Substitutions in a minibinder against McbR

A methionine, set in a loop beside a cluster of isoleucines and leucines, marked this site on McbR, an HTH-type transcriptional regulator from Alphaproteobacteria. The site also took in an arginine-rich segment near the N-terminus.

Target sequence: MKATRSPRRMVDQKQAVQPTLRNFAYEAIRNTIAQMDFYSTPDAIRLDERELAEQLGVSRTPIREALCVLAREGLVQSVARSGFFVMKKSRDEIVEMICAWASLESMAARLATERATDEELSSLKGLFEDADNADEGADEVYSDANFRFHQEILRLGGNTIIDGLTSGLLVHMKAIRRAALKQELRAERSRSEHSEIIHALKARDADLAGVLVRNHALGLATHVREHGLSRG

Starting minibinder, 79 residues: SEKARRRSRLQWLDAFLKYLIELAKEDRKDFRADIANEELDPDDRAEDRADLVIVKALIKELKAENKIVRRKLKELDAQ

Computed backbone of the complex, before any changes:
């Protein structure tokens, strides 16, 4: 019996499957937004249909369709007569979103103490090894590690309803945390708090893990309320 | 303003290049795994070896382009 070849993302466009052009445009735009540090700048970020079509090698129709879907999902804002922009939530909206996130992630942390294996819990510290050893680009490496840490807590919680409720918030939470981590005061607190959370999880102390994760998230909300995220 | 529009385009391009680099790195990882998998058809493994050479060159090119974009962003912020 022959093994199945791995997928080809960059090399082979001919193997794309239906409905490929809108799905392709949707995924490319969504994932580009997910890589952006869009809360660190006060500038509006316009999404030009012609430029996107050129970059992605498709016509404007699938681009427009993808942008409309992204607008309904809250990642893109459609502004009459001005076009499409990356959605940036207000400071108050960010605080509200973090509070909701805090509840969901806190429960995921509690469930992880009951459901995760010792090996899985021990692996959480390893997510930060590259960031701890990085000489250059340490802020970006740490930001990526931080995102993976929070994602892993949700995964180890093993609750598909929590996964569904958090999926629509992930891109915003990633960008919010990235912007906050660039502010020196927040970065040091985040490192200390991650260590405490990991210890509570490995000790399988559900109440402590839940409280620490909640307080970590609410500390981010307080930081945003007091300091904002934009450098300009 | 014109500065704000230029900054937004560069920020978007930086993010887009990072996304393409990540896709290419995932392909590189998968090609290496396929090449090591003796259960795959030898013709498929040979094709993966050729694609590995291409994707390694592509990653290098994308990183160089991303470095240029990041330099332009730093210059714009310094004005």
């Amino acid at each position: 019996m022959k093994a199945t070849r791995s997928p080809r993302r960059m090399v082979d466009q001919k193997q794309a499957v239906q409905p490929t052009l809108r799905n392709f445009a949707y995924e490319a735009i969504r994932n580009t937004i997910a890589q952006m540090d869009f809360y660190s700048t006060p500038d509006a970020i316009r999404l030009d249909e012609r430029e996107l079509a050129e970059q992605l090698g498709v016509s404007r129709t699938p681009i427009r369709e993808a942008l409309c879907v992204l607008a309904r999902e809250g990642l893109v804002q459609s502004v009459a007569r001005s076009g499409f922009f990356v959605m940036k939530k207000s400071r108050d909206e960010i605080v509200e979103m973090i509070c909701a996130w805090a509840s969901l992630e806190s429960m995921a942390a509690r469930l992880a103490t009951e459901r995760a294996t010792d090996e899985e819990l021990s692996s959480l510290k390893g997510l930060f090894e590259d960031a701890d050893n990085a000489d250059e680009g340490a802020d970006e490496v740490y930001s990526d590690a931080n995102f993976r840490f929070h994602q892993e807590i949700l995964r180890l919680g093993g609750n598909t309803i929590i996964d569904g409720l958090t999926s629509g918030l992930l891109v915003h939470m990633k960008a919010i945390r990235r912007a906050a981590l660039k502010q020196e005061l927040r970065a040091e607190r985040s490192r200390s708090e991650h260590s405490e959370i990991i210890h509570a999880l490995k000790a399988r102390d559900a109440d402590l893990a839940g409280v620490l994760v909640r307080n970590h998230a609410l500390g981010l909300a307080t930081h945003v309320r007091e300091h904002g995220l934009s450098r300009g | 303003s014109e500065k704000a529009r230029r900054r937004s385009r560069l920020q978007w391009l930086d993010a887009f290049l990072k996304y393409l680099i990540e896709l290419a790195k995932e392909d590189r990882k998968d090609f290496r795994a396929d090449i090591a998998n003796e259960e795959l058809d030898p013709d498929d493994r040979a094709e993966d070896r050729a694609d590995l050479v291409i994707v390694k060159a592509l990653i290098k090119e994308l990183k160089a382009e991303n470095k240029i974009v990041r330099r332009k962003l730093k210059e714009l912020d310094a004005q």

Every structure and every effect on binding described here came from computation, not experiment. Each variant was made from, and compared with, the best design so far, called the incumbent.

1. For W12D with D27I, the predicted effect on binding was strongly unfavorable. Binder Trp12 had occupied a hydrophobic patch that included target Ile33, Met36 and Leu47, while binder Asp27 had paired with target Arg9 and hydrogen-bonded to the nearby backbone. The variant could not be placed reliably. Putting a charge in the patch and removing one beside the arginine were both plausible causes.

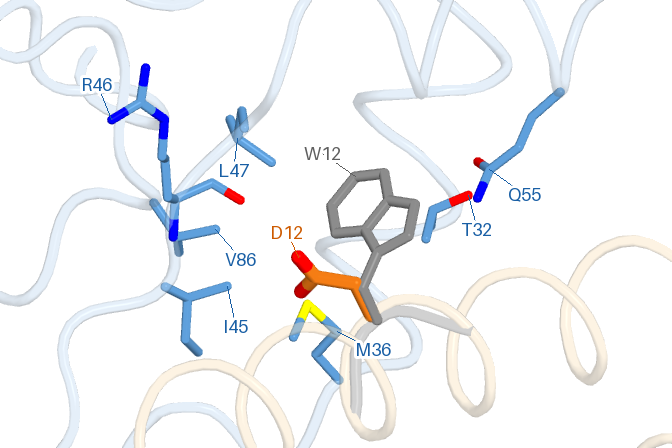
W12D overlaid on the earlier pose near target Met36, Leu47 and Gln55, with the old side chain gray, the new one orange and target residues blue. Only one of the repeated predictions is pictured each time, with dashes for its possible hydrogen bonds; the text follows the consensus of the predictions, so the two can differ.

2. Adding L20Q and D41T was expected to make binding much weaker. Binder Leu20 had rested against target Met10, whereas Asp41, in the binder's loop, only grazed target Lys2. No dependable pose emerged. Loss of the leucine's nonpolar contact was one possible reason, although a change in the loop could also have mattered.

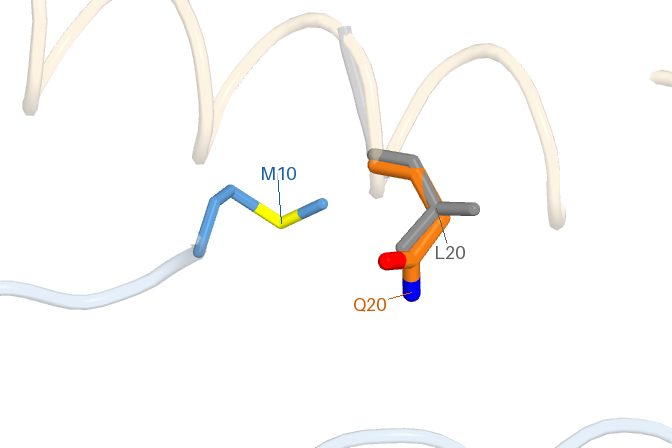
L20Q overlaid on the earlier pose, beside target Met10.

3. Next came W12F with E65Q, which improved modelled binding. Binder Phe12 gave up the tryptophan's hydrogen bond to target Gln55 and its contact with Ile29, but reached target Ile45 and Val86. One turn along the helix, binder Phe16 gained target Ala28 and Ile29, while binder Gln65 merely brushed target Gln55. The smaller ring may have let both aromatics settle better, though this pair could not establish that. The variant became the incumbent.

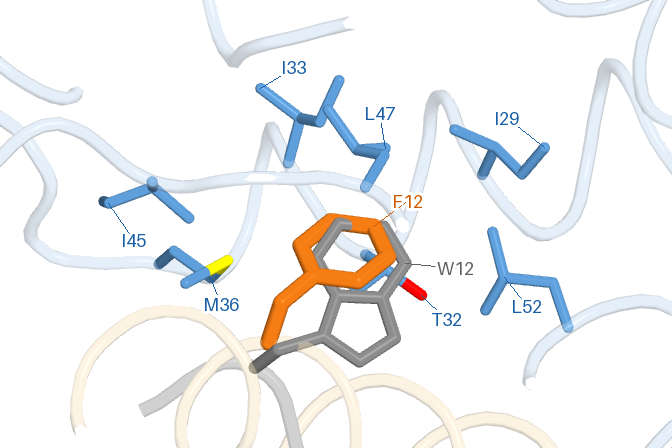
W12F among target Ile29, Ile33, Met36, Ile45 and Leu47.

4. The variant with F16S and Y19Q bound far worse, according to the prediction. Binder Phe16 had covered target residues including Ile29, Leu52 and Leu56, and binder Tyr19 had lain against target Ala28 and hydrogen-bonded to Asn31. No convincing complex was found, presumably because the smaller polar side chains could not replace the rings' packing surface.

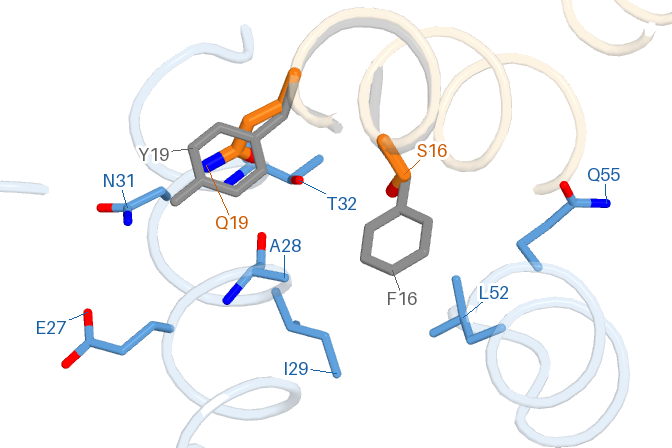
F16S and Y19Q overlaid on the earlier pose, near target Ala28, Ile29, Asn31 and Leu52.

5. When L23E and L40M were made, predicted binding worsened. Binder Glu23 kept the leucine's contacts with target Arg9 and Met10 but lost Phe24. In the loop, binder Met40 stayed on target Ala3 and exchanged Thr4 for Arg5. A carboxylate may have been a poor neighbor for the target's aromatic ring, but either substitution could have been responsible.

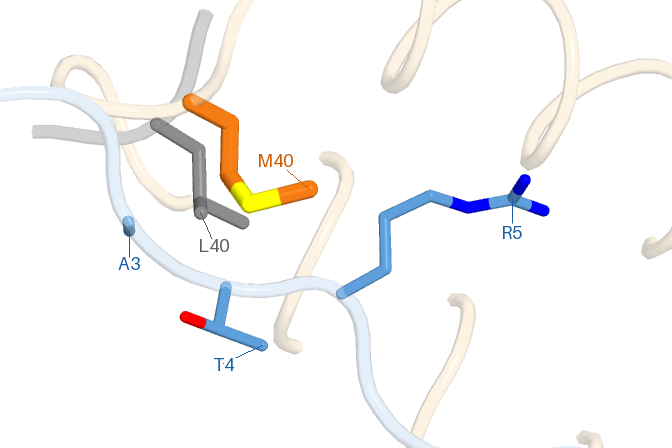
L40M beside target Ala3, Thr4 and Arg5.

6. The computed effect of Y19Q with D48W on binding was highly unfavorable. The pair removed the binder's tyrosine from target Ala28 and Asn31 and put a bulky ring where Asp48, on the binder's second helix, had formed salt bridges with target Arg5 and Arg8. Without a trustworthy pose, lost contacts and crowding both remained possible explanations.

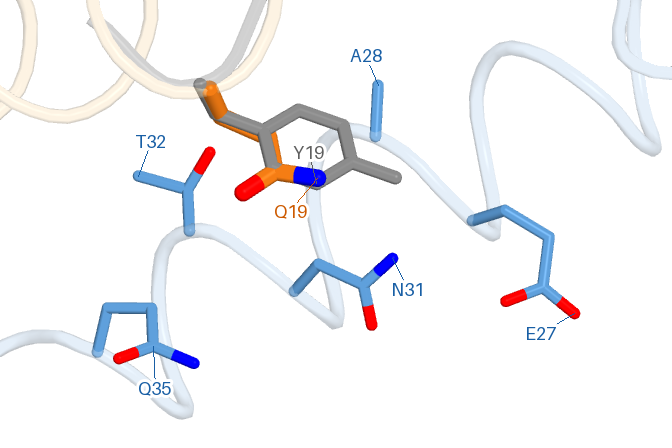
Y19Q near target Ala28, Asn31 and Gln35.

7. Introducing F12W and F16K was predicted to weaken binding greatly. Both binder phenylalanines had packed into the hydrophobic patch, sharing target Thr32 and Leu52, and the variant's placement was uncertain. Tryptophan had been compatible with a defined pose in the starting design, so suspicion for losing the pose fell on the lysine, whose charge would be costly to bury.

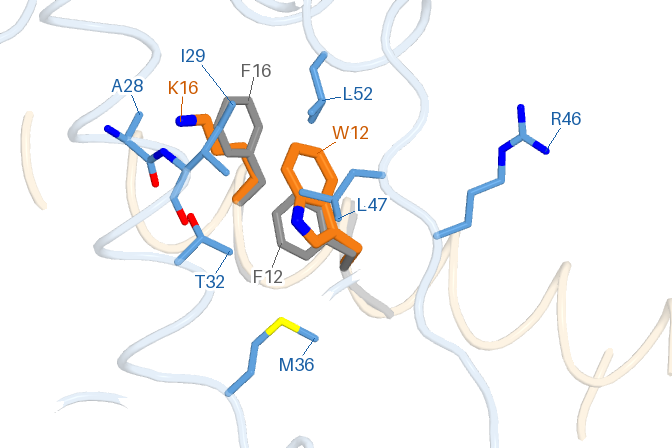
F12W and F16K overlaid on the earlier pose, near target Ile29, Thr32, Met36 and Leu52.

8. The next pair was F31Y with Q65F, which worsened computed binding. Binder Tyr31 kept target Arg8 but lost Val11, and binder Phe65 found no lasting partner. Elsewhere, binder Ser8 and Gln11 gained contacts with target Arg46 and Ile45 respectively, while binder Phe12 lost target Ile33 and Ile45, and binder Phe16 lost target Ala28. This suggested a shift that traded away good hydrophobic packing.

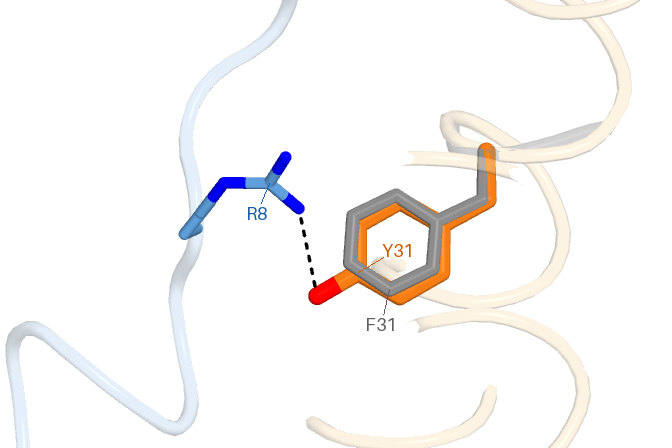
F31Y beside target Arg8, with the old binder overlaid on the new pose.

9. The E47Q variant was predicted to bind about equally well. Binder Gln47 still lay against target Arg5 but lacked the glutamate's salt bridge. That bridge appeared dispensable, perhaps because other binder carboxylates also served the arginine. The incumbent was retained.

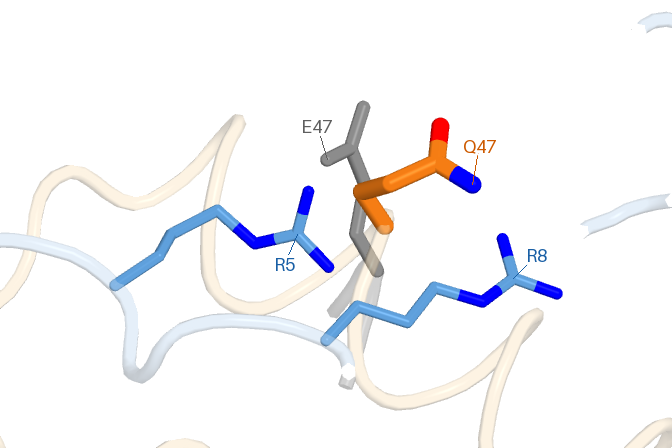
E47Q near target Arg5 and Arg8.

10. When D48S and V69I were made, predicted binding improved. Binder Ser48 replaced the salt bridges to target Arg5 and Arg8 with a hydrogen bond to Arg5, against which binder Asp34 now also packed. Binder Ile69 lightly touched target Gln55, where the valine had made no consistent contact. A small neutral residue may have suited this acid-rich part of the binder, although the isoleucine's share was unknown. Both substitutions were carried forward.

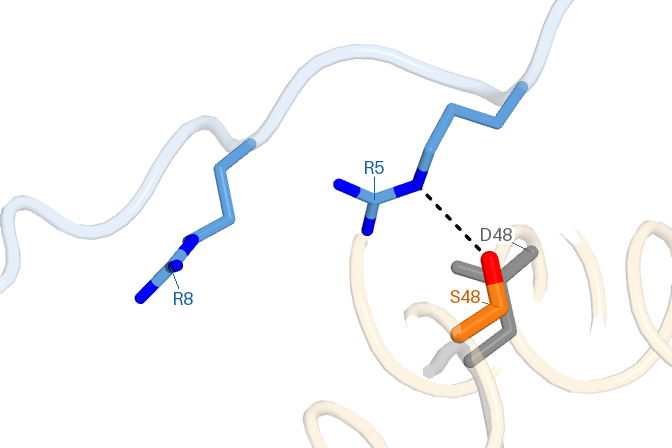
D48S near target Arg5 and Arg8.

11. For N37V with S48Y, the modelled effect on binding was very unfavorable. Binder Val37 lost a faint contact with target Ala3, and binder Tyr48 gave up the hydrogen bond to target Arg5, only skimming Lys2. Binder Asp34 gained a salt bridge to target Arg5 but lost its bond to the Ser6 backbone, and binder Leu40 left target Ala3. The large ring may have displaced the target's N-terminal segment.

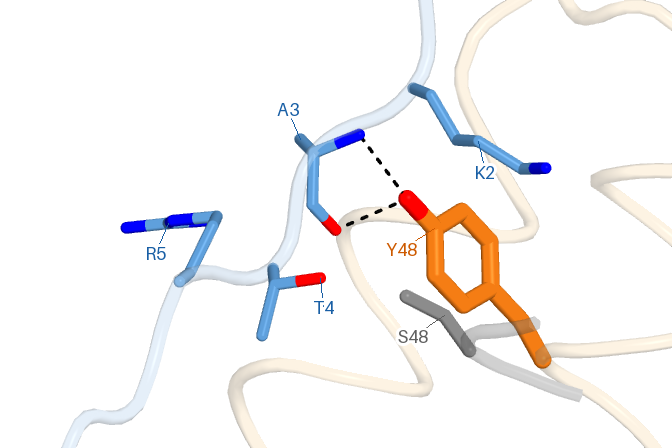
S48Y near target Lys2, Ala3, Thr4 and Arg5.

12. Adding F12H and A24V was expected to make binding far weaker. Binder Phe12 had been surrounded by the hydrophobic patch, whereas binder Ala24 scarcely reached target Met10. No reliable arrangement was obtained. Histidine was probably too polar for the patch, though crowding by the valine could not be excluded.

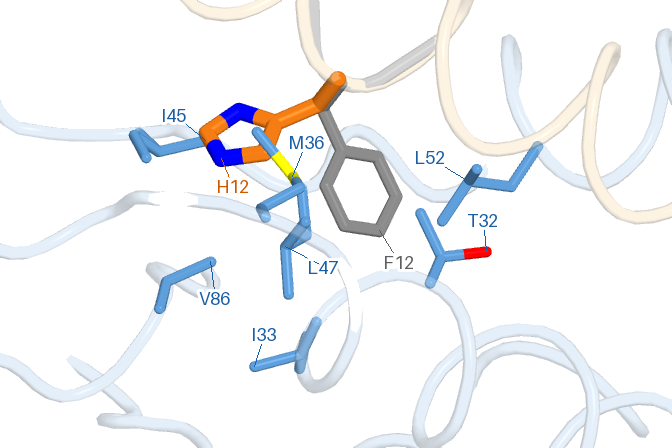
F12H overlaid on the earlier pose, among target Ile33, Met36, Ile45, Leu47 and Val86.

13. Then came D27L with N37Y, which sharply worsened predicted binding. Binder Asp27 had bonded to the side chain of target Arg9 and the backbone of Arg9 and Met10, while binder Asn37 had been peripheral. The variant had no well-defined pose. Leucine, like isoleucine earlier, could make none of those polar bonds, a likely explanation although neither was tested alone.

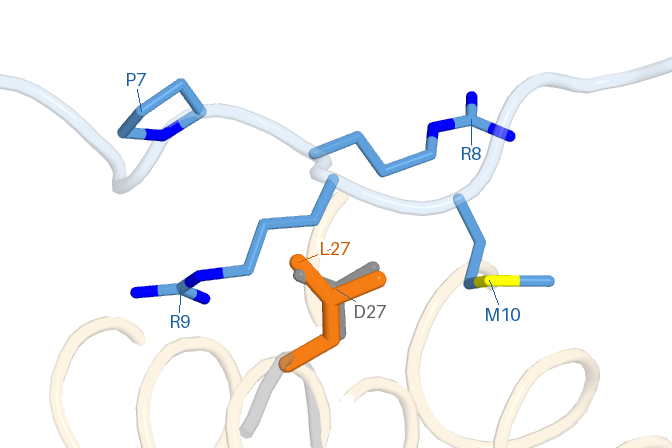
D27L overlaid on the earlier pose, near target Pro7, Arg8, Arg9 and Met10.

14. The F12W variant bound far worse in the computation. Binder Trp12 recovered target Ile29 and the hydrogen bond to Gln55 but lost Ile45 and Val86. Binder Ser8, Leu13 and Phe16 also lost their contacts with target Ile45, Glu51 and Ala28, respectively. This reversal isolated position 12 and suggested that the fit of the smaller ring outweighed the indole's hydrogen bond.

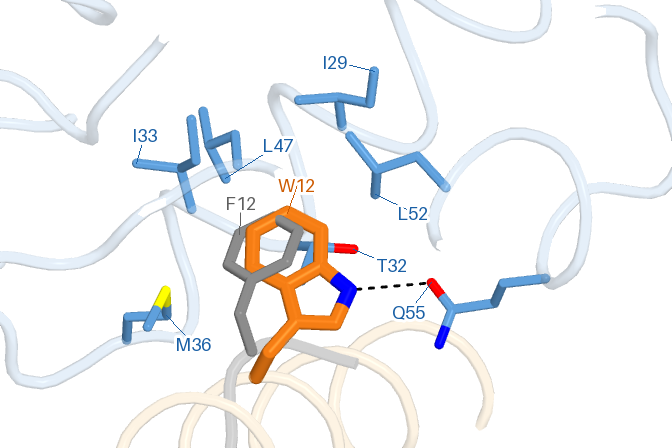
F12W among target Ile29, Met36, Leu47, Leu52 and Gln55.

15. When L17T was made, the design was predicted to bind better. Binder Leu17 had simply leaned on target Gln55, whereas Thr17 hydrogen-bonded to it, and binder Gln65 now packed against it too. A hydroxyl apparently suited this amide at the edge of the patch better than a hydrocarbon did. The variant became the incumbent.

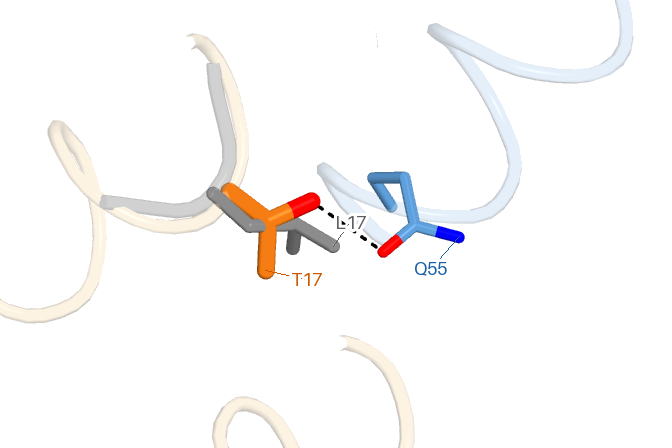
L17T beside target Gln55.

The best design overall carried W12F, L17T, D48S, E65Q and V69I. It had a confidently modelled interface and was predicted to bind far better than the starting design.

Final sequence: SEKARRRSRLQFLDAFTKYLIELAKEDRKDFRADIANEELDPDDRAESRADLVIVKALIKELKAQNKIIRRKLKELDAQ

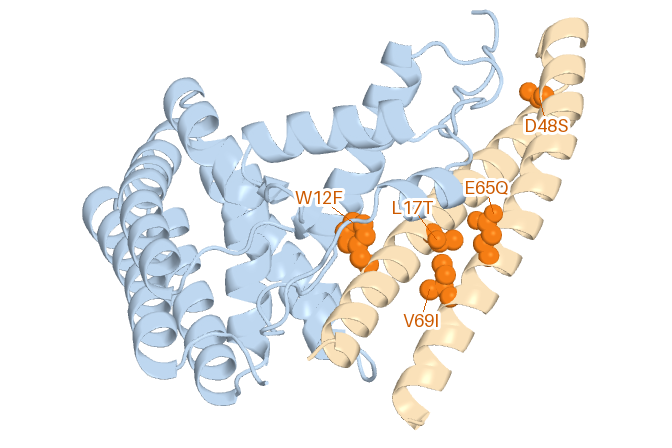
The final complex, with the target pale blue, the binder pale orange and side chains that differ from the start as orange spheres.

On McbR's hydrophobic surface, the predictions favored phenylalanine at binder position 12, clearly ahead of tryptophan, and a hydrogen-bonding threonine at 17, facing target Gln55. Paired substitutions, which gave less certain evidence, supported keeping aromatics at binder positions 16 and 19 and leucines at 20 and 23.

Along the target's arginine-rich segment, the predictions favored binder Asp27, Phe31 and a small polar residue at 48, again on paired evidence, while the charge at 47 appeared optional. They argued against charged or strongly polar side chains at binder positions 12 and 16, aliphatic ones at 27, and bulky rings at 48.